The target was a DUF6916 family protein from Oceanicaulis, possibly a single domain of it.

Target sequence: MTTIEKLTADIFKPLVGETFDMEGRSLTLKTVSEGKAPTPSLPTPFTLEFSGPEDFHPMSAYALSHDAIGSHDLLIHRVGPSDEPLFQIIFG

Starting nanobody (VHH), numbered sequentially: QVQLQESGGGLVQPGGSLRLSCAASGFISEHDLLRWYRQAPGEEREFVAFIWLIGGITNYADSVKGRFTISRDNGKNTLYLQMNSLKPEDTAVYFCVASDGNGRKSWGQGTQVTVSS

A model of the two together, with the target as the first chain:
Amino acid sequence: MTTIEKLTADIFKPLVGETFDMEGRSLTLKTVSEGKAPTPSLPTPFTLEFSGPEDFHPMSAYALSHDAIGSHDLLIHRVGPSDEPLFQIIFG
Amino acid sequence: QVQLQESGGGLVQPGGSLRLSCAASGFISEHDLLRWYRQAPGEEREFVAFIWLIGGITNYADSVKGRFTISRDNGKNTLYLQMNSLKPEDTAVYFCVASDGNGRKSWGQGTQVTVSS
């Protein structure tokens, strides 16, 4: 179904500090950052930033899951220093 | 800071019903996530149900779908859990929790539900 259209920044904000599963990896949601929609008809873009395992080097989309959102295949990027990695999922 | 107090727990026979209440002192935003969790002795705390007021979004753990209903009174700062067709496996301490838009959580002290013949 259309699960991506139901994921908004407001859904994730109460989940800051909670642990999500990404195909057996524990990711902790640290921040939800909102941008400006390019036009009023487009959804507000936002970025999720997680902490996670030092040995996770994502190369594709992965299934992210949590009891409050179910499971969603999302593209994830590793950022930050190698000994304190952060992981970002960008919407829009 | 919100404070939560659960009530309505008790002893009930299998197949019976209970309605739990979670009274909030303080402001609950329409953007807050309101949830019920439960914990049986020796078990991990288990998700039961949530409600987001914005958009009217609710969801349930598979083990309680079709039997439990989460709701909120519009004119009151009270969260409810209607529990029907209760089973012995539903025996647990039930907790309500409110999560604000910064991820800050307020937990109630819990209310005991015991389903036994």

All structures and binding effects described here came from computation, not measurement.

The first design carried Gly101→Arg in CDR3, where the glycine had only grazed target Lys13 and Pro14. The mutation was predicted to be neutral, so the starting nanobody remained the reference. Arg101 lay against target Lys13, while binder Ile57 gained contact with target Ile4 and binder Asn59 hydrogen-bonded to the backbone of target Asp67. Repulsion between arginine and lysine may have offset these gains.

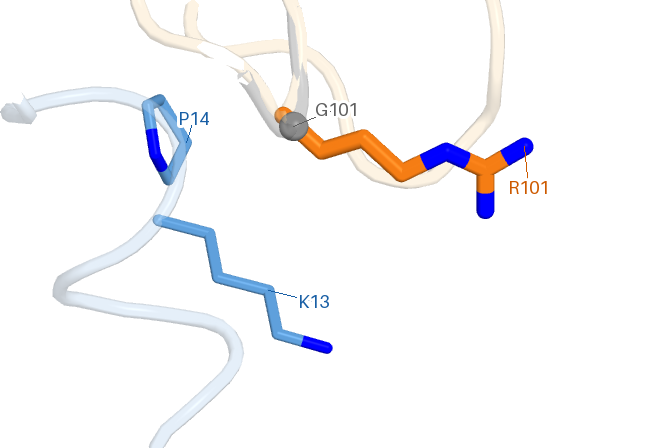
Gly101→Arg beside target Lys13 and Pro14, with the old side chain gray, the new one orange and target residues blue. Each close-up shows one of several predicted models, with close polar atoms joined by dashes; a bond that most other predictions lack is treated as absent in the text.

Asp100→Glu/Asn102→Leu altered two CDR3 residues at the edge of the interface, both brushing target Lys13, the first also Pro14 and the second Val16. Predicted affinity fell sharply. No reliable binding mode emerged, and such light contacts did not explain the loss.

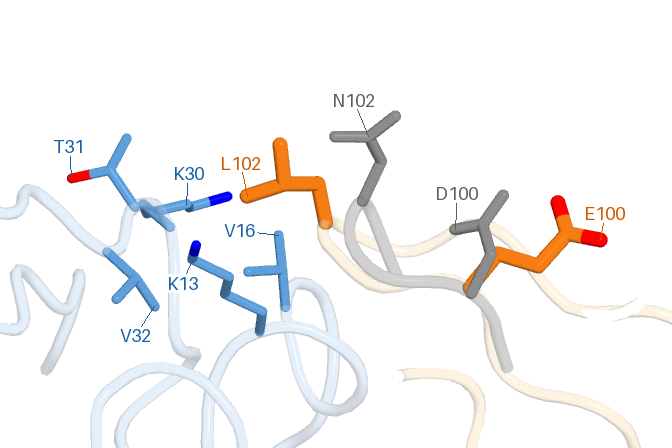
Asp100→Glu/Asn102→Leu overlaid on the reference pose, near target Lys13 and Val16.

In CDR1, His31→Lys/Leu33→Ile replaced a histidine that skimmed target Asp10 and Pro14 and a leucine that rested on Pro14. This was a much poorer predicted binder, with no dependable placement. Isoleucine branches closer to the backbone and may have fitted the proline badly, but the lysine could also have been responsible.

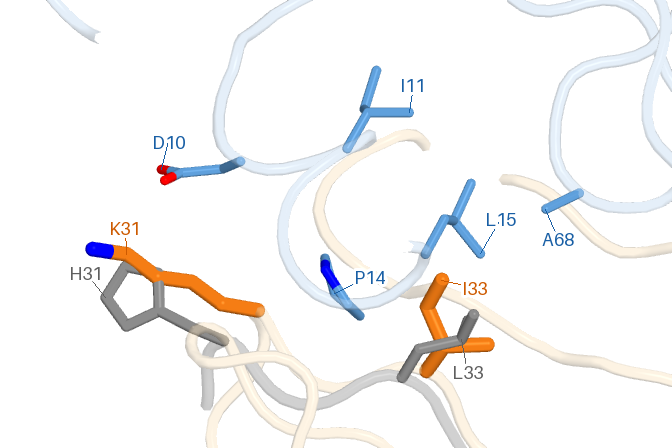
His31→Lys/Leu33→Ile with target Asp10, Ile11, Pro14 and Leu15.

Arg35→Phe changed the CDR1 residue that formed a salt bridge with target Glu18. It was predicted to destabilize the complex greatly, and the pose became uncertain. An aromatic ring cannot replace a charge pair, so the bridge was probably an important anchor.

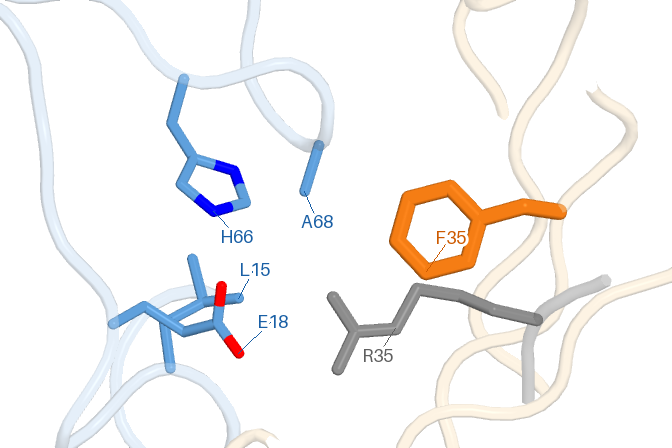
Arg35→Phe with target Leu15, Glu18, His66 and Ala68.

Arg35→Lys/Phe50→Arg/Ser99→Ile/Gly103→Asp involved all three loops. The original residues had, respectively, paired with target Glu18, leaned on Ala68, touched Pro14 and made a backbone-to-backbone hydrogen bond with Lys13. The combination was predicted to be severely deleterious. Without a credible pose, no single mutation could be blamed.

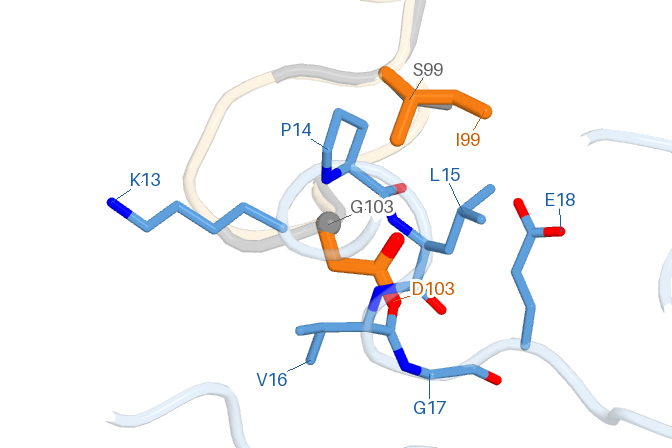
Ser99→Ile and Gly103→Asp overlaid on the reference pose, along target Lys13 to Glu18.

Gly103→Glu changed only the glycine whose backbone bonded to that of target Lys13. Predicted affinity dropped steeply, leaving no trustworthy model of the complex. Glycine may have allowed a close approach or a loop shape that a side chain would obstruct.

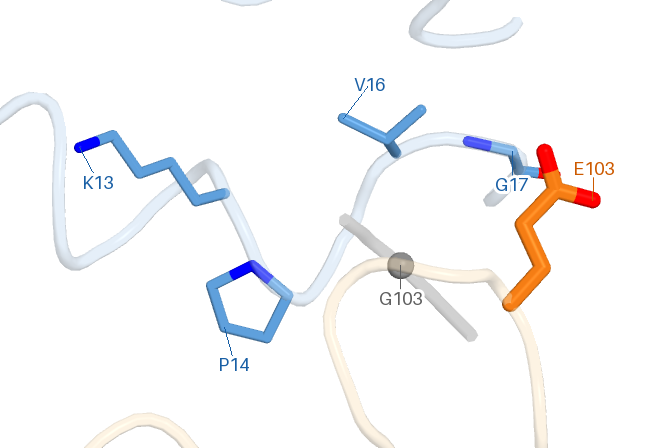
Gly103→Glu with target Lys13, Pro14, Val16 and Gly17.

Next door, Asn102→Trp put a large ring where asparagine had lightly touched target Lys13 and Val16. The design was a poorer predicted binder and could not be placed with confidence. The extra bulk may have disturbed CDR3, though the contacts offered little evidence.

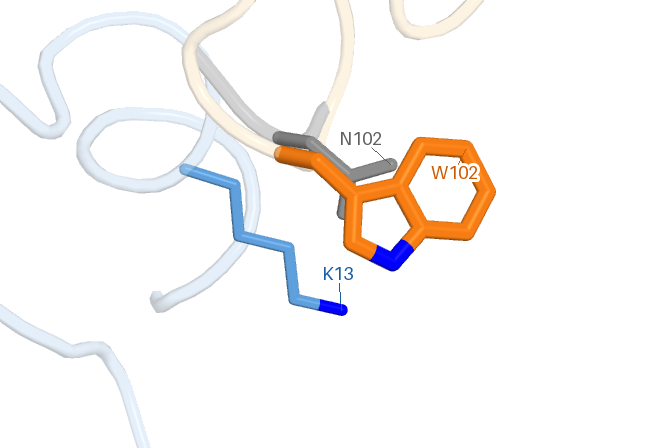
Asn102→Trp beside target Lys13.

Phe50→Asn/Leu53→Pro/Thr58→Ser/Gly101→Arg combined three CDR2 mutations with the earlier arginine. Phe50 had rested on target Ala68, Leu53 and Thr58 had no stable contacts, and Gly101 had grazed target Lys13 and Pro14. Together they were predicted to stabilize the complex greatly, and this design became the reference.

Asn50 stayed against target Ala68 and added a hydrogen bond to its backbone. Arg101 formed a salt bridge with target Asp10, despite lying against the positive Lys13. Pro53 stayed off the target, and Ser58 just reached target Met1. Binder Leu33 gained contact with target Leu15, and binder Trp52 with target Ile4 and Ala68. Since Arg101 alone had been neutral, the gain probably needed at least one CDR2 mutation, perhaps through closer seating of that loop.

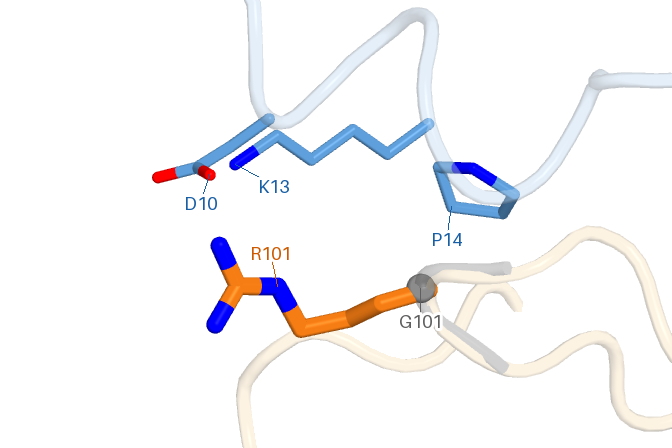
Gly101→Arg with target Asp10, Lys13 and Pro14.

Ile57→Leu exchanged isomers at a CDR2 position that now lay on target Ile4. Predicted affinity was essentially unchanged, and Ile57 was retained. The leucine made only glancing contacts with target Thr2, Ile4 and Ile11, suggesting that this spot tolerated some variation in aliphatic shape.

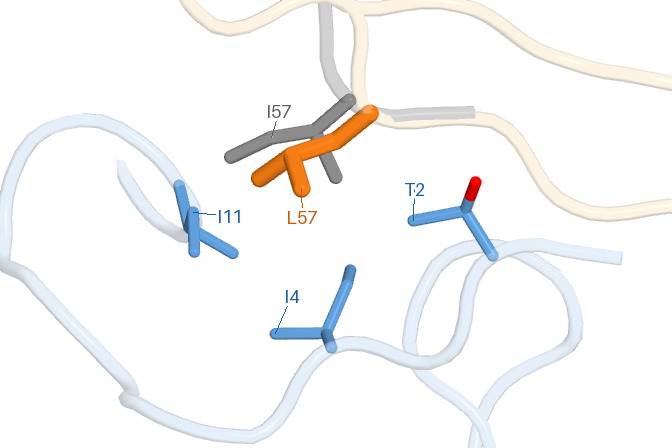
Ile57→Leu with target Thr2, Ile4 and Ile11.

Ser99→Asn enlarged the small CDR3 residue sitting against target Pro14. The mutation was predicted to be deleterious. Yet asparagine kept that contact and added hydrogen bonds to the backbone of target Pro14 and to Glu18. These may not have repaid the cost of fitting a larger group into a tight space.

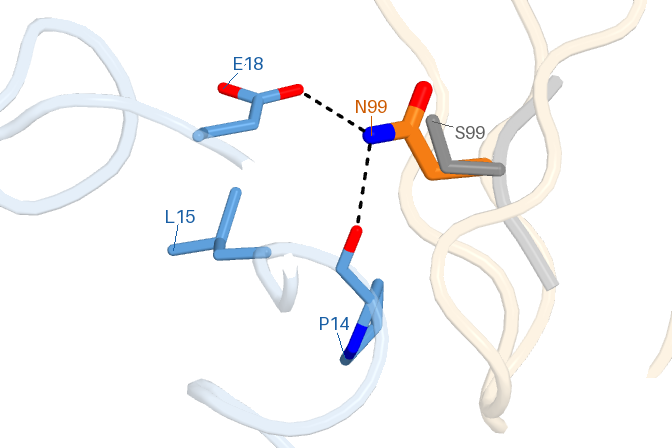
Ser99→Asn with target Pro14, Leu15 and Glu18.

Asp100→Gln/Arg101→Lys/Asn102→Gly/Gly103→Asp rewrote a stretch of CDR3. Arg101 had bridged to target Asp10 and lain against Lys13, while the other three, now including Gly103, only skirted the target around Lys13. Predicted affinity fell a long way, and no convincing pose remained. The loss of Gly103 was a plausible cause, given the glutamate result, but was not isolated here.

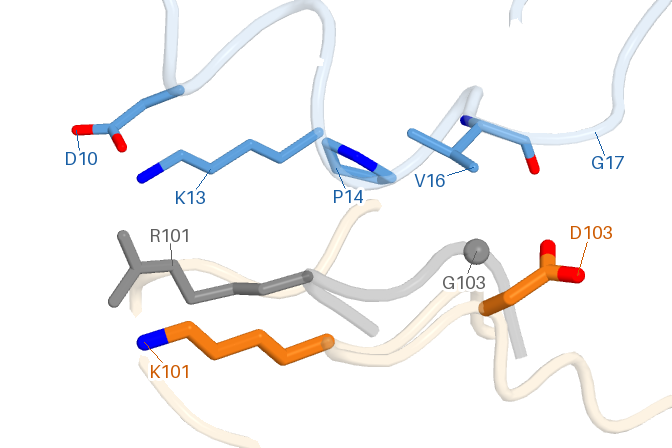
Arg101→Lys and Gly103→Asp overlaid on the reference pose, near target Asp10, Lys13 and Pro14.

The next design was Asn50→Phe/Trp52→Phe/Ser99→Thr/Arg101→Gly. Asn50 had bonded to target Ala68, Trp52 had covered Ile4, Ile11 and Ala68, Ser99 had touched Pro14, and Arg101 had paired with Asp10. It was a far poorer predicted binder, with an unresolved pose. Reverting positions 50 and 101 removed two polar links at once, which may have contributed.

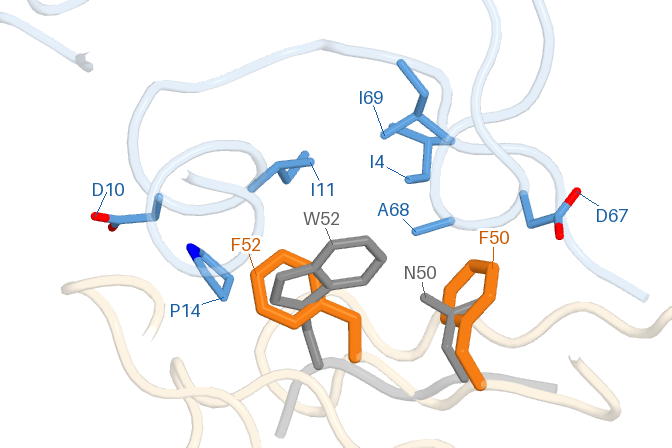
Asn50→Phe and Trp52→Phe with target Ile4, Ile11, Ala68 and neighbors.

Trp52→Phe was then made alone, shrinking the ring that covered target Ile4, Ile11 and Ala68. It was predicted to be beneficial and was carried into the reference. Phenylalanine kept all three contacts, so the smaller, wholly nonpolar ring probably suited this hydrophobic patch better. The preceding loss therefore seemed to stem from the other mutations or their combination.

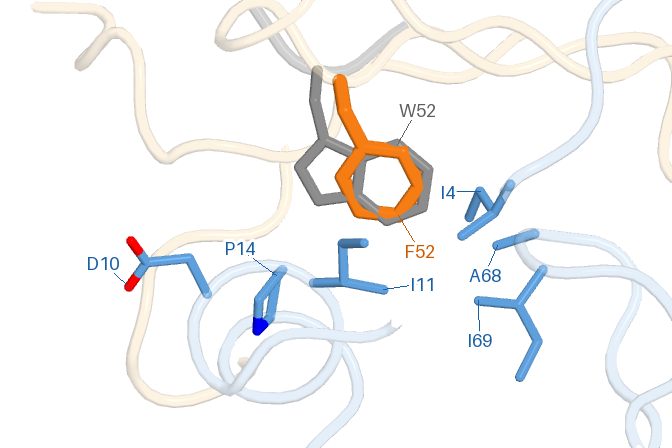
Trp52→Phe with target Ile4, Ile11, Ala68 and Ile69.

Asp32→Tyr/Pro53→Leu changed a CDR1 residue and restored the original leucine in CDR2, at positions with no persistent target contact. Predicted affinity rose, making this the new reference. Neither new side chain engaged the target either. However, binder Ile54 now met target Asp10, while binder Arg101 no longer rested on target Lys13 and its bridge to Asp10 was no longer seen. The benefit was probably indirect, through loop shape, and could not be assigned to either mutation.

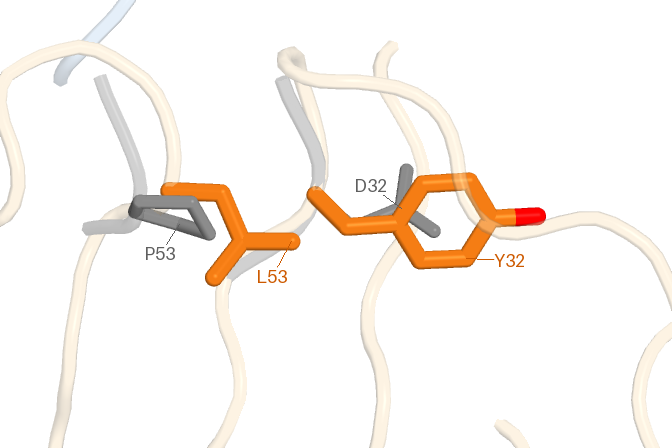
Asp32→Tyr/Pro53→Leu, with no target residue near enough to draw.

In Arg35→His/Ile57→Tyr/Ser58→Tyr/Ser99→Thr, the outgoing residues had respectively bridged to target Glu18, contacted Ile4, brushed Met1 to Thr3 and touched Pro14. The set was predicted to destabilize the complex severely, and no reliable pose was found. Histidine is shorter than arginine and mostly uncharged, so a broken salt bridge was one likely contributor.

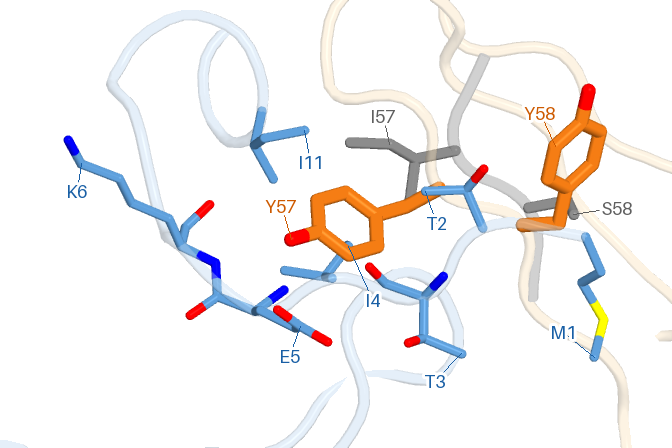
Ile57→Tyr and Ser58→Tyr overlaid on the reference pose, beside target Met1 to Lys6 and Ile11.

Asn59→Ser/Ser99→Glu replaced a CDR2 asparagine that by now hydrogen-bonded to the backbone of target Ala68, along with the serine on target Pro14. Predicted affinity plunged, and the binding mode was left undefined. Serine may have been too short to keep the bond, while glutamate would have brought bulk and negative charge near target Glu18.

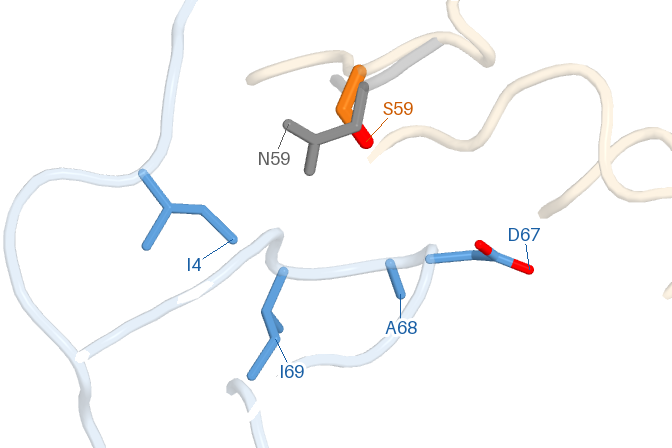
Asn59→Ser overlaid on the reference pose, with target Ile4, Asp67, Ala68 and Ile69.

Ser99→Met offered target Pro14 a long nonpolar side chain in place of serine. The result was a poorer predicted binder. Methionine touched both target Pro14 and Glu18, but binder Lys105 no longer lay against Glu18, and binder Asn50 lost its hydrogen bond to target Ala68. As with asparagine, extra size seemed to be the problem, here perhaps shifting the whole nanobody.

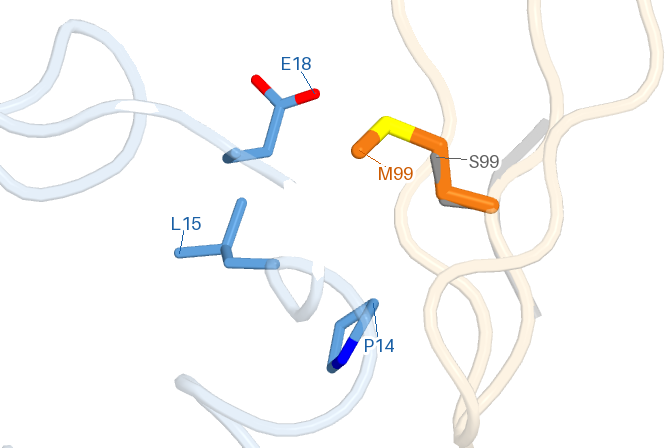
Ser99→Met with target Pro14, Leu15 and Glu18.

Asn59→Val/Ser99→Val substituted the residues that bonded to the backbone of target Ala68 and touched target Pro14. The pair was predicted to be strongly deleterious. Val59 contacted target Ile4 and Ala68 but could not supply the hydrogen bond, and Val99 stayed on Pro14. Binder Leu33 lost target Leu15, and binder Lys105 no longer rested on target Glu18. Added nonpolar contact apparently did not compensate for the missing bond, crowding at position 99, or both.

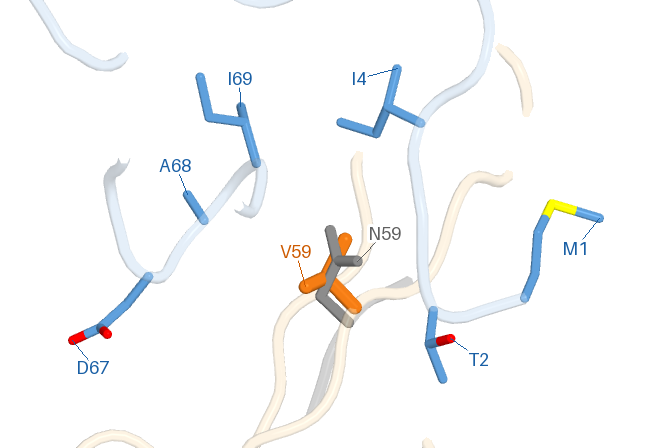
Asn59→Val with target Ile4, Asp67, Ala68 and Ile69.

Ile57→Leu/Ser58→Phe/Arg101→Lys/Gly103→Arg spanned CDR2 and CDR3. Ile57 had lain on target Ile4, Ser58 had brushed the target's N-terminus, Arg101 had sat near target Lys13, and Gly103 had skimmed Lys13, Pro14 and Val16. Predicted affinity fell heavily. Leu57 still met target Ile4, Phe58 grazed Thr2 and Ile4, Lys101 lay against Lys13, and Arg103 against Val16. These contacts did not explain the drop, although every design that replaced Gly103 had fared badly.

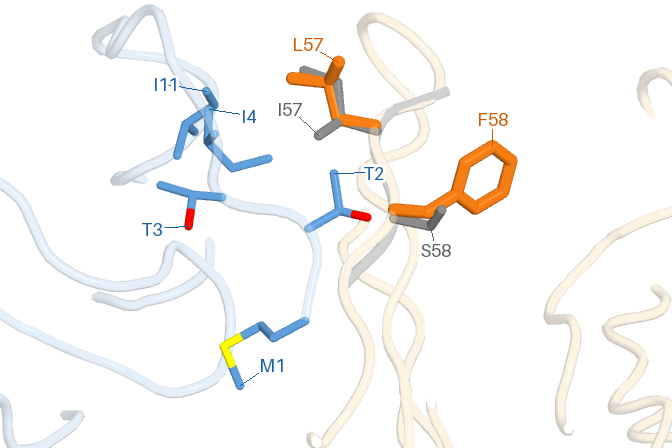
Ile57→Leu and Ser58→Phe with target Met1 to Ile4 and Ile11.

The best design overall was thus the last reference, a far better predicted binder than the start, with a confidently modelled interface. It carried Asp32→Tyr/Phe50→Asn/Trp52→Phe/Thr58→Ser/Gly101→Arg.

Final sequence: QVQLQESGGGLVQPGGSLRLSCAASGFISEHYLLRWYRQAPGEEREFVANIFLIGGISNYADSVKGRFTISRDNGKNTLYLQMNSLKPEDTAVYFCVASDRNGRKSWGQGTQVTVSS

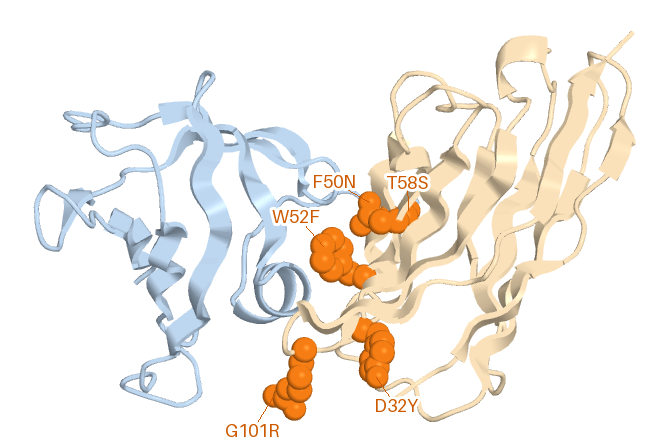
The final complex, with the target pale blue, the binder pale orange and side chains that differ from the start as orange spheres.

Against this target, the predictions favored nonpolar packing flanked by well-placed polar links. The target's Ile4, Ile11, Ala68 and Ile69 suited phenylalanine at binder position 52 better than tryptophan, with isoleucine or leucine at 57 beside Ile4. Binder Leu33 covered target Pro14 and Leu15, while binder Phe47 and Ile54 rested on target Asp67 and Asp10. The backbone of target Ala68 took hydrogen bonds from asparagines at binder positions 50 and 59, and target Glu18 paired with positive side chains, binder Arg35 and Lys105. Arg101 was retained without a demonstrated benefit of its own.

The predictions also favored keeping CDR3 compact where it met the target, with serine at 99 and glycine at 103. They argued against enlarging either, placing a bulky residue at 102, or giving up Arg35 or Asn59, although the evidence for Asn59 came only from combined mutations.